How do you get a small protein to hold on to a surface where greasy and charged side chains sit side by side? That is the problem posed by this site on the mycothiol-dependent maleylpyruvate isomerase metal-binding domain-containing protein from a Chloroflexota bacterium. Its helices and loops mix leucine, valine and proline with acids, arginines and histidines, and covering a polar group costs energy unless something replaces the water around it.

Our binder is a 75-residue minibinder. Every structure and binding outcome here is a computational prediction, not an observation.

The target: MNDHGQHNRDGLERLRRLTSLSDAELAKDTGDGWTVATVLGHMAFFDRLLLLRWDTYEKDGVFAELTPNHFDLINYAGAGDWSALPPRAAVARCIEAAERAVARINALPEKVVAVVLETPRVALLERMLHWSPHLVQIERAIGREI

The starting binder: MSEREEEMKEAAEDFLDFIDEGPEESLSPSMKEIMLENAPEYFGYFYSIKGGKSPFSPEDKKKYKEILDEVAAER

A model of the two together, with the target as the first chain:
């Protein structure tokens, strides 16, 4: 069993508990001008983007290079769309995208995993590096742990 | 210093660079602050998939904090 596989499964169980958030909790400001629901839409988007980045790598043998500036542009461009989601849809998308991401990562050939582990792109395997800071952001906004 | 401790220091340098330069997906200033406030936890995830211990205990995190503090002070 690889370490990221176990971490991702445990993290996915935490994400599934997001269904317990009330409408009032989903509307809370996380302190950066994004509501909890907007953060969930953002998380769903990046898990979906992860699927495409893995598909592109397996198809072409070349990883789609995204820089910090690209991620900033994506976030600026996406924020309006994520904030416009119905909050319950944002929850559903977050969980569904995470489930697909975990399944996709678990299906990666050992050879592919080994190549990525030699790069700085560890978040493409270890999803807790992205999910966990956002869960902290959410927990602070709602005043309770998930 | 042991080979294991040297390995941890090297990983800690890489982790702090990872935080400074950003993971590929989310690097708002508030996210960096959250990761740094609980750095032993996030270093645990980072280090475990690069050959470090998994699972990692509260005692492991105490050691990670010591290493992270030493490396940060030297930067």
């Amino acid at each position: 069993m690889n370490d990221h596989g176990q971490h991702n499964r445990d993290g996915l169980e935490r994400l599934r508990r997001l269904t317990s958030l009330s409408d009032a909790e989903l509307a809370k400001d996380t302190g950066d001008g994004w509501t909890v629901a907007t953060v969930l839409g953002h998380m769903a988007f990046f898990d979906r983007l992860l699927l495409l980045r893995w598909d592109t790598y397996e198809k072409d043998g070349v990883f789609a290079e995204l820089t910090p500036n690209h991620f900033d542009l994506i976030n600026y461009a996406g924020a309006g769309d994520w904030s416009a989601l119905p909050p319950r849809a944002a929850v559903a998308r977050c969980i569904e995208a995470a489930e697909r991401a975990v399944a996709r990562i678990n299906a990666l050939p050992e050879k592919v995993v080994a190549v990525v582990l030699e790069t700085p792109r560890v978040a493409l395997l270890e999803r807790m590096l992205h999910w966990s800071p956002h869960l902290v952001q959410i927990e602070r906004a709602i005043g309770r742990e998930i | 210093m042991s080979e294991r401790e040297e390995e941890m220091k090297e990983a800690a340098e890489d982790f702090l660079d990872f935080i400074d330069e950003g993971p590929e997906e989310s690097l708002s200033p508030s996210m960096k602050e959250i990761m740094l406030e609980n750095a032993p936890e996030y270093f645990g995830y980072f280090y475990s998939i690069k050959g470090g211990k998994s699972p990692f205990s509260p005692e492991d995190k105490k050691k990670y904090k010591e290493i992270l503090d030493e490396v940060a002070a030297e930067r």

Each variant makes its changes to the best binder so far, which I call the reference.

I need a binder at least as good as the reference, so does L27F with E41K clear that bar? Neither L27, in a loop, nor E41, in helix 3, has a steady partner on the target. The variant is predicted to surpass it and becomes the reference. F27 only grazes target L129, while K41 hydrogen-bonds to target S132 despite the nearby positive charge of target R14. That bond may help, but the two changes share the credit.

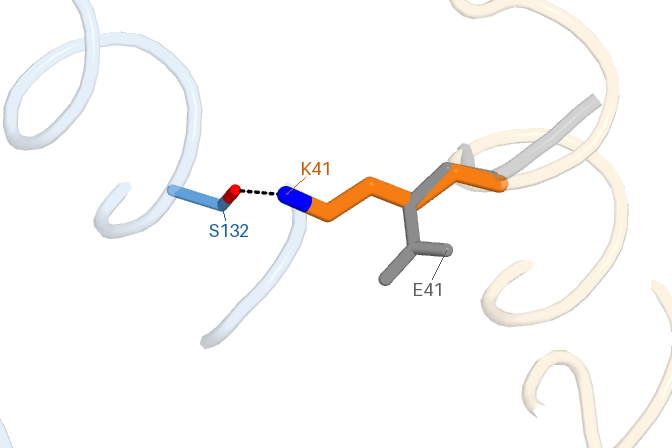
E41K beside target S132, with the old side chain gray, the new one orange and target residues blue, as in all the close-ups. Dashes in these pictures mark polar contacts in a single prediction; the text counts only contacts that most of the models share.

What would you expect from S48T with I49R, both in helix 3? S48 brushes target D3 and H7, and I49 nestles against target D3, H4, L117 and V122. Expect much weaker binding, the model says. T48 finds no steady partner, R49 hardly reaches target L117, and binder K50 loses its bond to that residue's backbone. A long, charged side chain probably suits this partly greasy patch poorly.

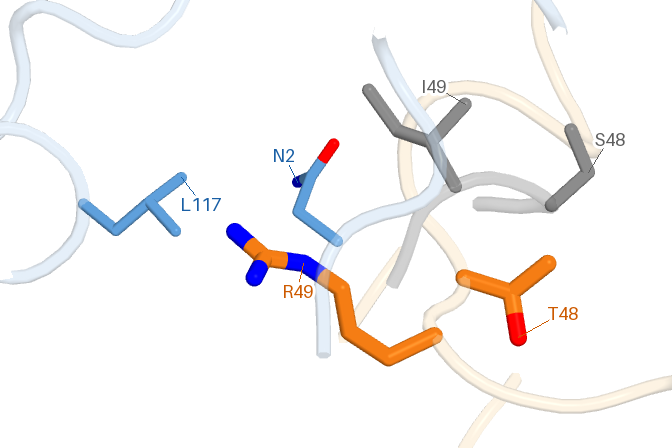
I49R and S48T with target N2 and L117, the old binder laid onto the new pose.

Does binding survive G22S and Y42H intact? Loop residue G22 skims target P68, while Y42 in helix 3 lies against target S132 and P133 and hydrogen-bonds to the serine. No, predicted binding weakens. S22 sits much as glycine did. H42 keeps the hydrogen bond but fits less closely against target S132, and binder K41 loses its own bond there. A hydrogen bond alone may not replace tyrosine's larger ring.

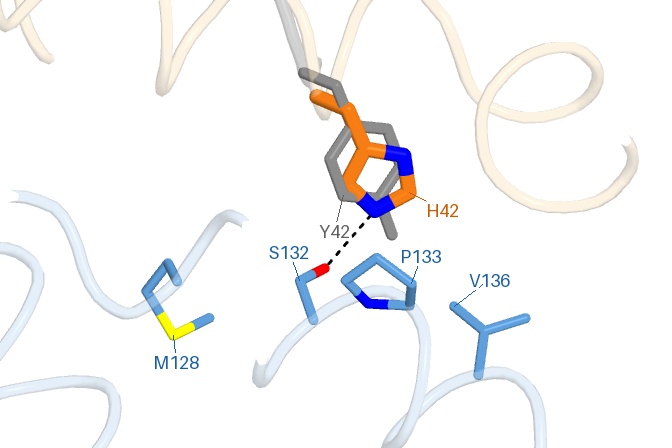
Y42H with target M128, S132, P133 and V136.

Do E25I and I49W bring about stronger binding? Loop residue E25 rests on target A123 and H130, and I49 still occupies the patch around target L117 and V122. No, computed binding weakens. I25 makes only glancing contact with target F71 and A123. W49 keeps target V122 but trades its other partners for target T119 and P120, which suggests that tryptophan is too bulky for isoleucine's spot.

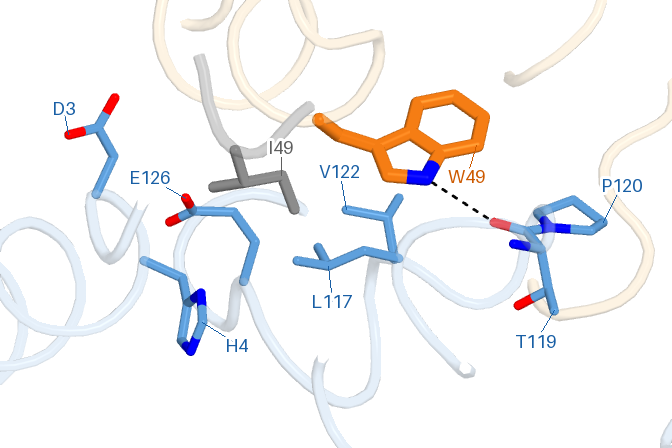
I49W with target D3, H4, L117, T119, P120, V122 and E126.

Can E21V with S26D at least match the reference? E21 grazes target P68, while loop residue S26 sits against target P68 and F71 and hydrogen-bonds to target D72. No, the prediction falls far short, and the binder shifts position. V21 still grazes the proline, but D26 loses serine's partners and just brushes target N75. Putting an acid where a hydroxyl met another acid is the likely trouble.

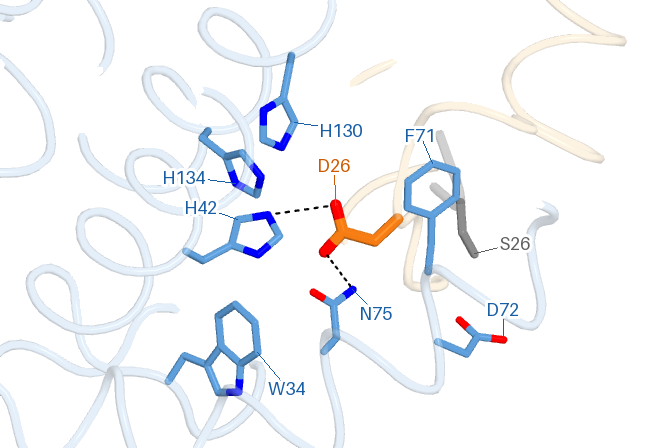
S26D with nearby target residues, including F71, D72 and N75.

What should we expect from P23A with I34A? Loop residue P23 leans on target P120, and I34 in helix 2 covers target P133, V136 and Q137. Expect far weaker binding, with the model unable to place the binder reliably. There are no new contacts to trust, but losing proline's stiffness or isoleucine's greasy bulk could each be costly.

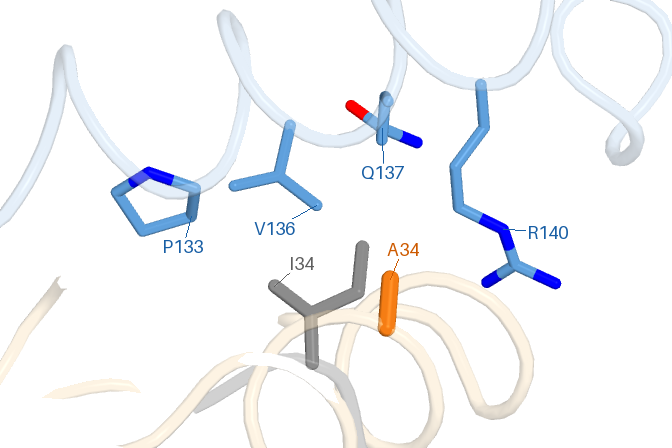
I34A with target P133, V136, Q137 and R140.

Does binding come through F18M and M35Y intact? F18 in helix 1 touches target L129, and M35 in helix 2 touches target P133. Yes, predicted binding is about the same, so the reference stays. M18 loses steady contact, while Y35 spans target L129 and P133 and hydrogen-bonds to the leucine's backbone. A loss and a gain may be cancelling.

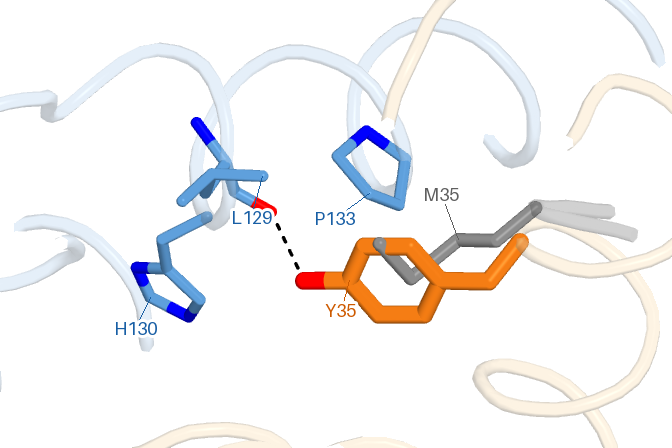
M35Y with target L129, H130 and P133.

Do S30Q and M31I, neighbors in helix 2, strengthen binding? S30 hydrogen-bonds to target D32, and M31 lies across target P133, H134 and Q137. Yes, stronger binding is predicted, and both changes carry forward. Q30 rests against target D32 and Q137 and hydrogen-bonds to Q137 and the backbone of target T30, while I31 keeps methionine's partners. Glutamine's longer polar reach is a plausible explanation, though isoleucine may contribute too.

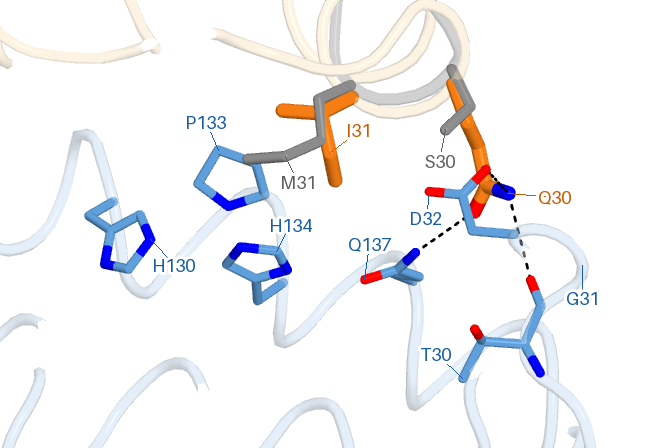
S30Q and M31I with target T30, G31, D32, H130, P133, H134 and Q137.

Is F18I with I49V at least as good as the reference? F18 now lies against target A123 and L129, and I49 against target H4, L117, V122 and E126. No, it is predicted to fall short. V49 keeps the same partners, but I18 swaps its own for target P120, and binder Q30 loses its bond to target Q137. The contacts cast more suspicion on position 18.

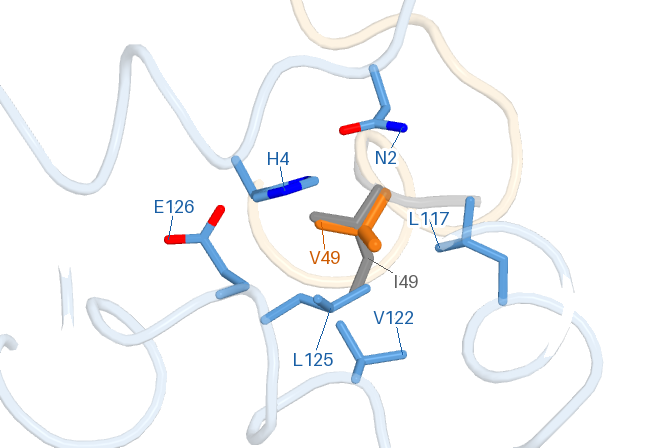
I49V with target N2, H4, L117, V122, L125 and E126.

What would you expect if P23A came with Y42F? P23 touches target P120, and Y42 offers its ring to target S132 and P133 and its hydroxyl to the serine. Expect weaker binding, by the model's account. A23 loses contact, and F42 stays in place without the hydrogen bond, so either could be responsible. The binder can still be placed despite P23A, which points to I34A in the earlier collapse.

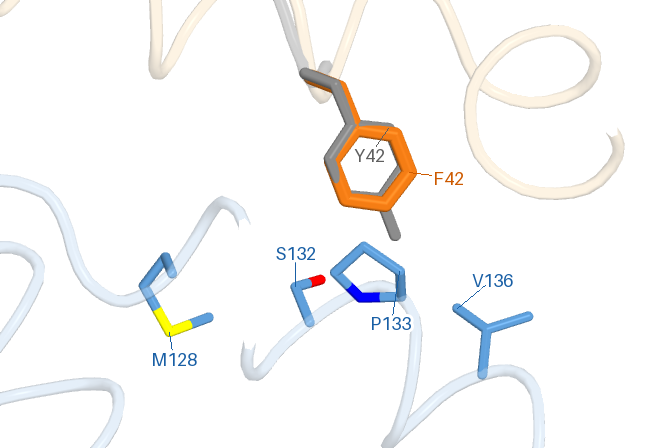
Y42F with target M128, S132, P133 and V136.

Does binding survive Y42I and S54L? Y42 is still on target S132 and P133, and the backbone of loop residue S54 hydrogen-bonds to target D3. No, it weakens in the model. I42 touches only target P133, L54 merely skims target H7, and binder K41 lets go of target S132. Although none of its replacements comes alone, position 42 seems to favor ring and hydroxyl together.

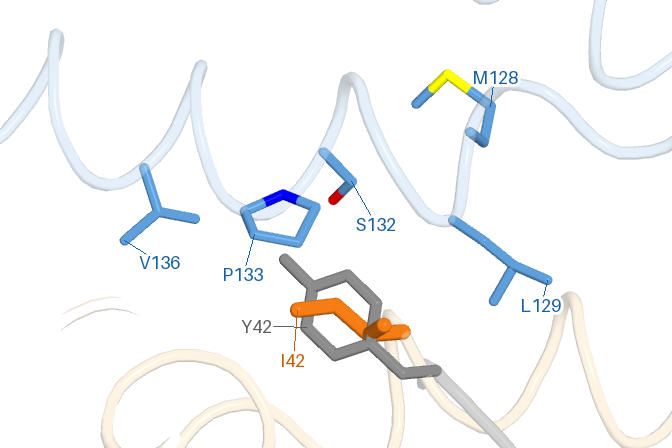
Y42I with target M128, L129, S132, P133 and V136.

Does E21I with I34V produce a stronger binder? E21 now rests on target P68, and I34 covers target P133, V136 and Q137. No, predicted binding drops sharply, and no reliable arrangement emerges. Valine is just one carbon smaller, so position 34 may demand a very close fit. However, both variants that put a greasy residue at 21 also fare badly, leaving the blame unsettled.

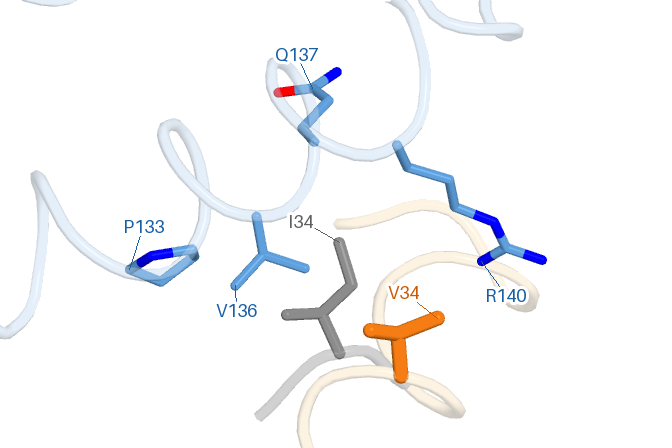
I34V with target P133, V136, Q137 and R140.

Does F18L with Y45E clear the bar? F18 touches target A123 and L129, while Y45 in helix 3 spreads over target H7, E126, M128 and L129. No, it falls far short in the prediction. L18 keeps target L129, but E45 retains only target H7. Exchanging a broad ring for an acid, close to target E126 and greasy side chains, is probably the larger cost.

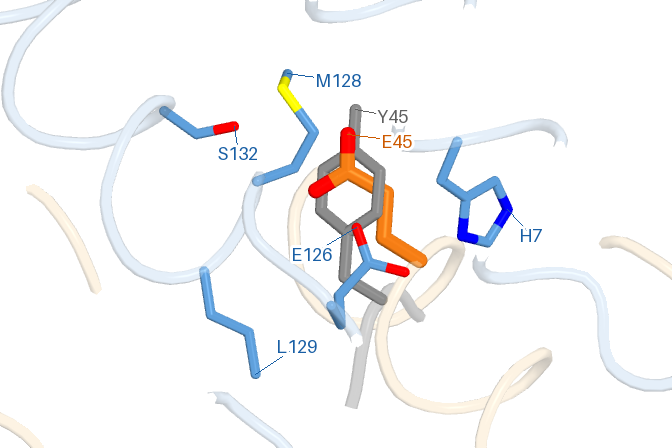
Y45E with target H7, E126, M128, L129 and S132.

What would you expect from I49V paired with K63L? I49 meets target H4, L117, V122 and E126, and K63 in helix 4 has no steady target partner. Expect stronger binding, the model says, making this the new reference. V49 keeps all but target H4, and L63 stays off the interface, so the contacts don't explain the gain. Valine is evidently tolerated, which makes F18I the likelier culprit in the earlier pairing.

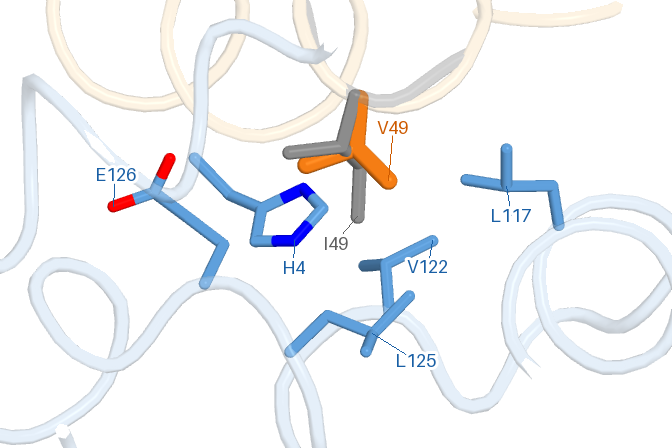
I49V with target H4, L117, V122, L125 and E126.

Does binding withstand Q30L and S48E? Q30 hydrogen-bonds to target D32, Q137 and the T30 backbone, while S48 lightly brushes target D3, H7 and E126. No, it is predicted to weaken greatly. L30 still touches target D32 and Q137 but cannot make those bonds. E48 gains a hydrogen bond to target H7 yet crowds the negative charge of target D3. Stranded polar groups and charge repulsion could both hurt.

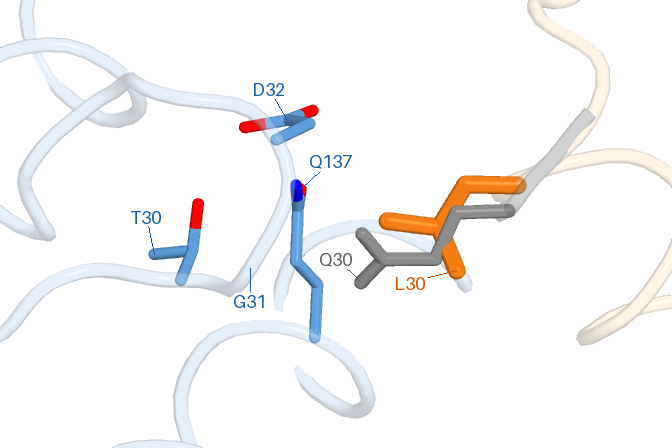
Q30L with target T30, G31, D32 and Q137.

Do K41I and F43L, both in helix 3, bring about stronger binding? K41 hydrogen-bonds to target S132 near target R14, and F43 has no steady target contact. No, computed binding weakens. Neither new residue engages the target, and binder E24 loses its salt bridge to target R53. Lysine's bond may be worth the nearby like charge, though F43L could also disturb the binder's fold.

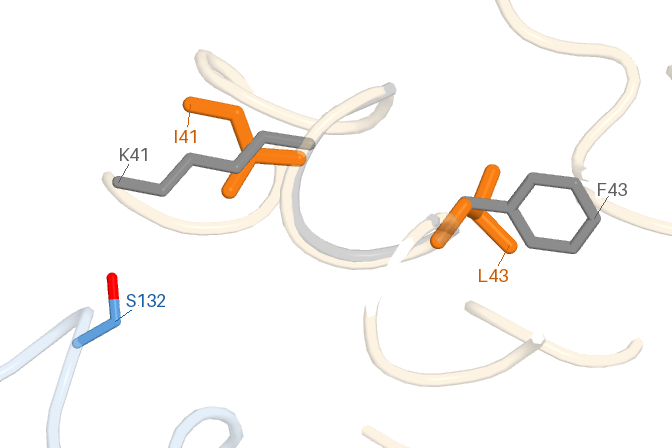
K41I and F43L with target S132.

The best design overall carries L27F, S30Q, M31I, E41K, I49V and K63L. It is predicted to bind far better than the start, with a confidently modelled interface.

Its sequence: MSEREEEMKEAAEDFLDFIDEGPEESFSPQIKEIMLENAPKYFGYFYSVKGGKSPFSPEDKKLYKEILDEVAAER

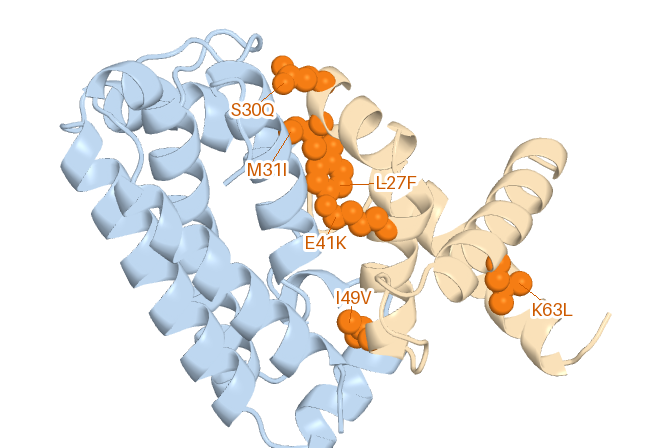
The final complex, with the target pale blue, the binder pale orange and side chains that differ from the start as orange spheres.

So what does this target want? Remembering that every change comes paired with another, the predictions favor greasy cover for the surface around target P133, supplied by binder I31, I34 and M35, with isoleucine the safest choice at 34. They favor tyrosine at 42 for target S132 and P133, a broad ring at 45 over target M128 and L129, and a compact isoleucine or valine at 49 against target L117 and V122. Binder F18 is worth keeping beside target L129, although methionine passes when paired with Y35.

Around that core, the predictions favor matched polar partners: binder S26 for target D72, Q30 for target T30, D32 and Q137, and K41 for target S132. The final model also has salt bridges from binder E24 to target R53 and R121 and from binder E37 to target R140, while binder K50 bonds to the backbone of target L117 and T119. Avoid acids at binder positions 26, 45 and 48, which lie near the target's own acids, along with arginine or tryptophan at 49, smaller residues at 34, and greasy replacements for the side chains that make hydrogen bonds.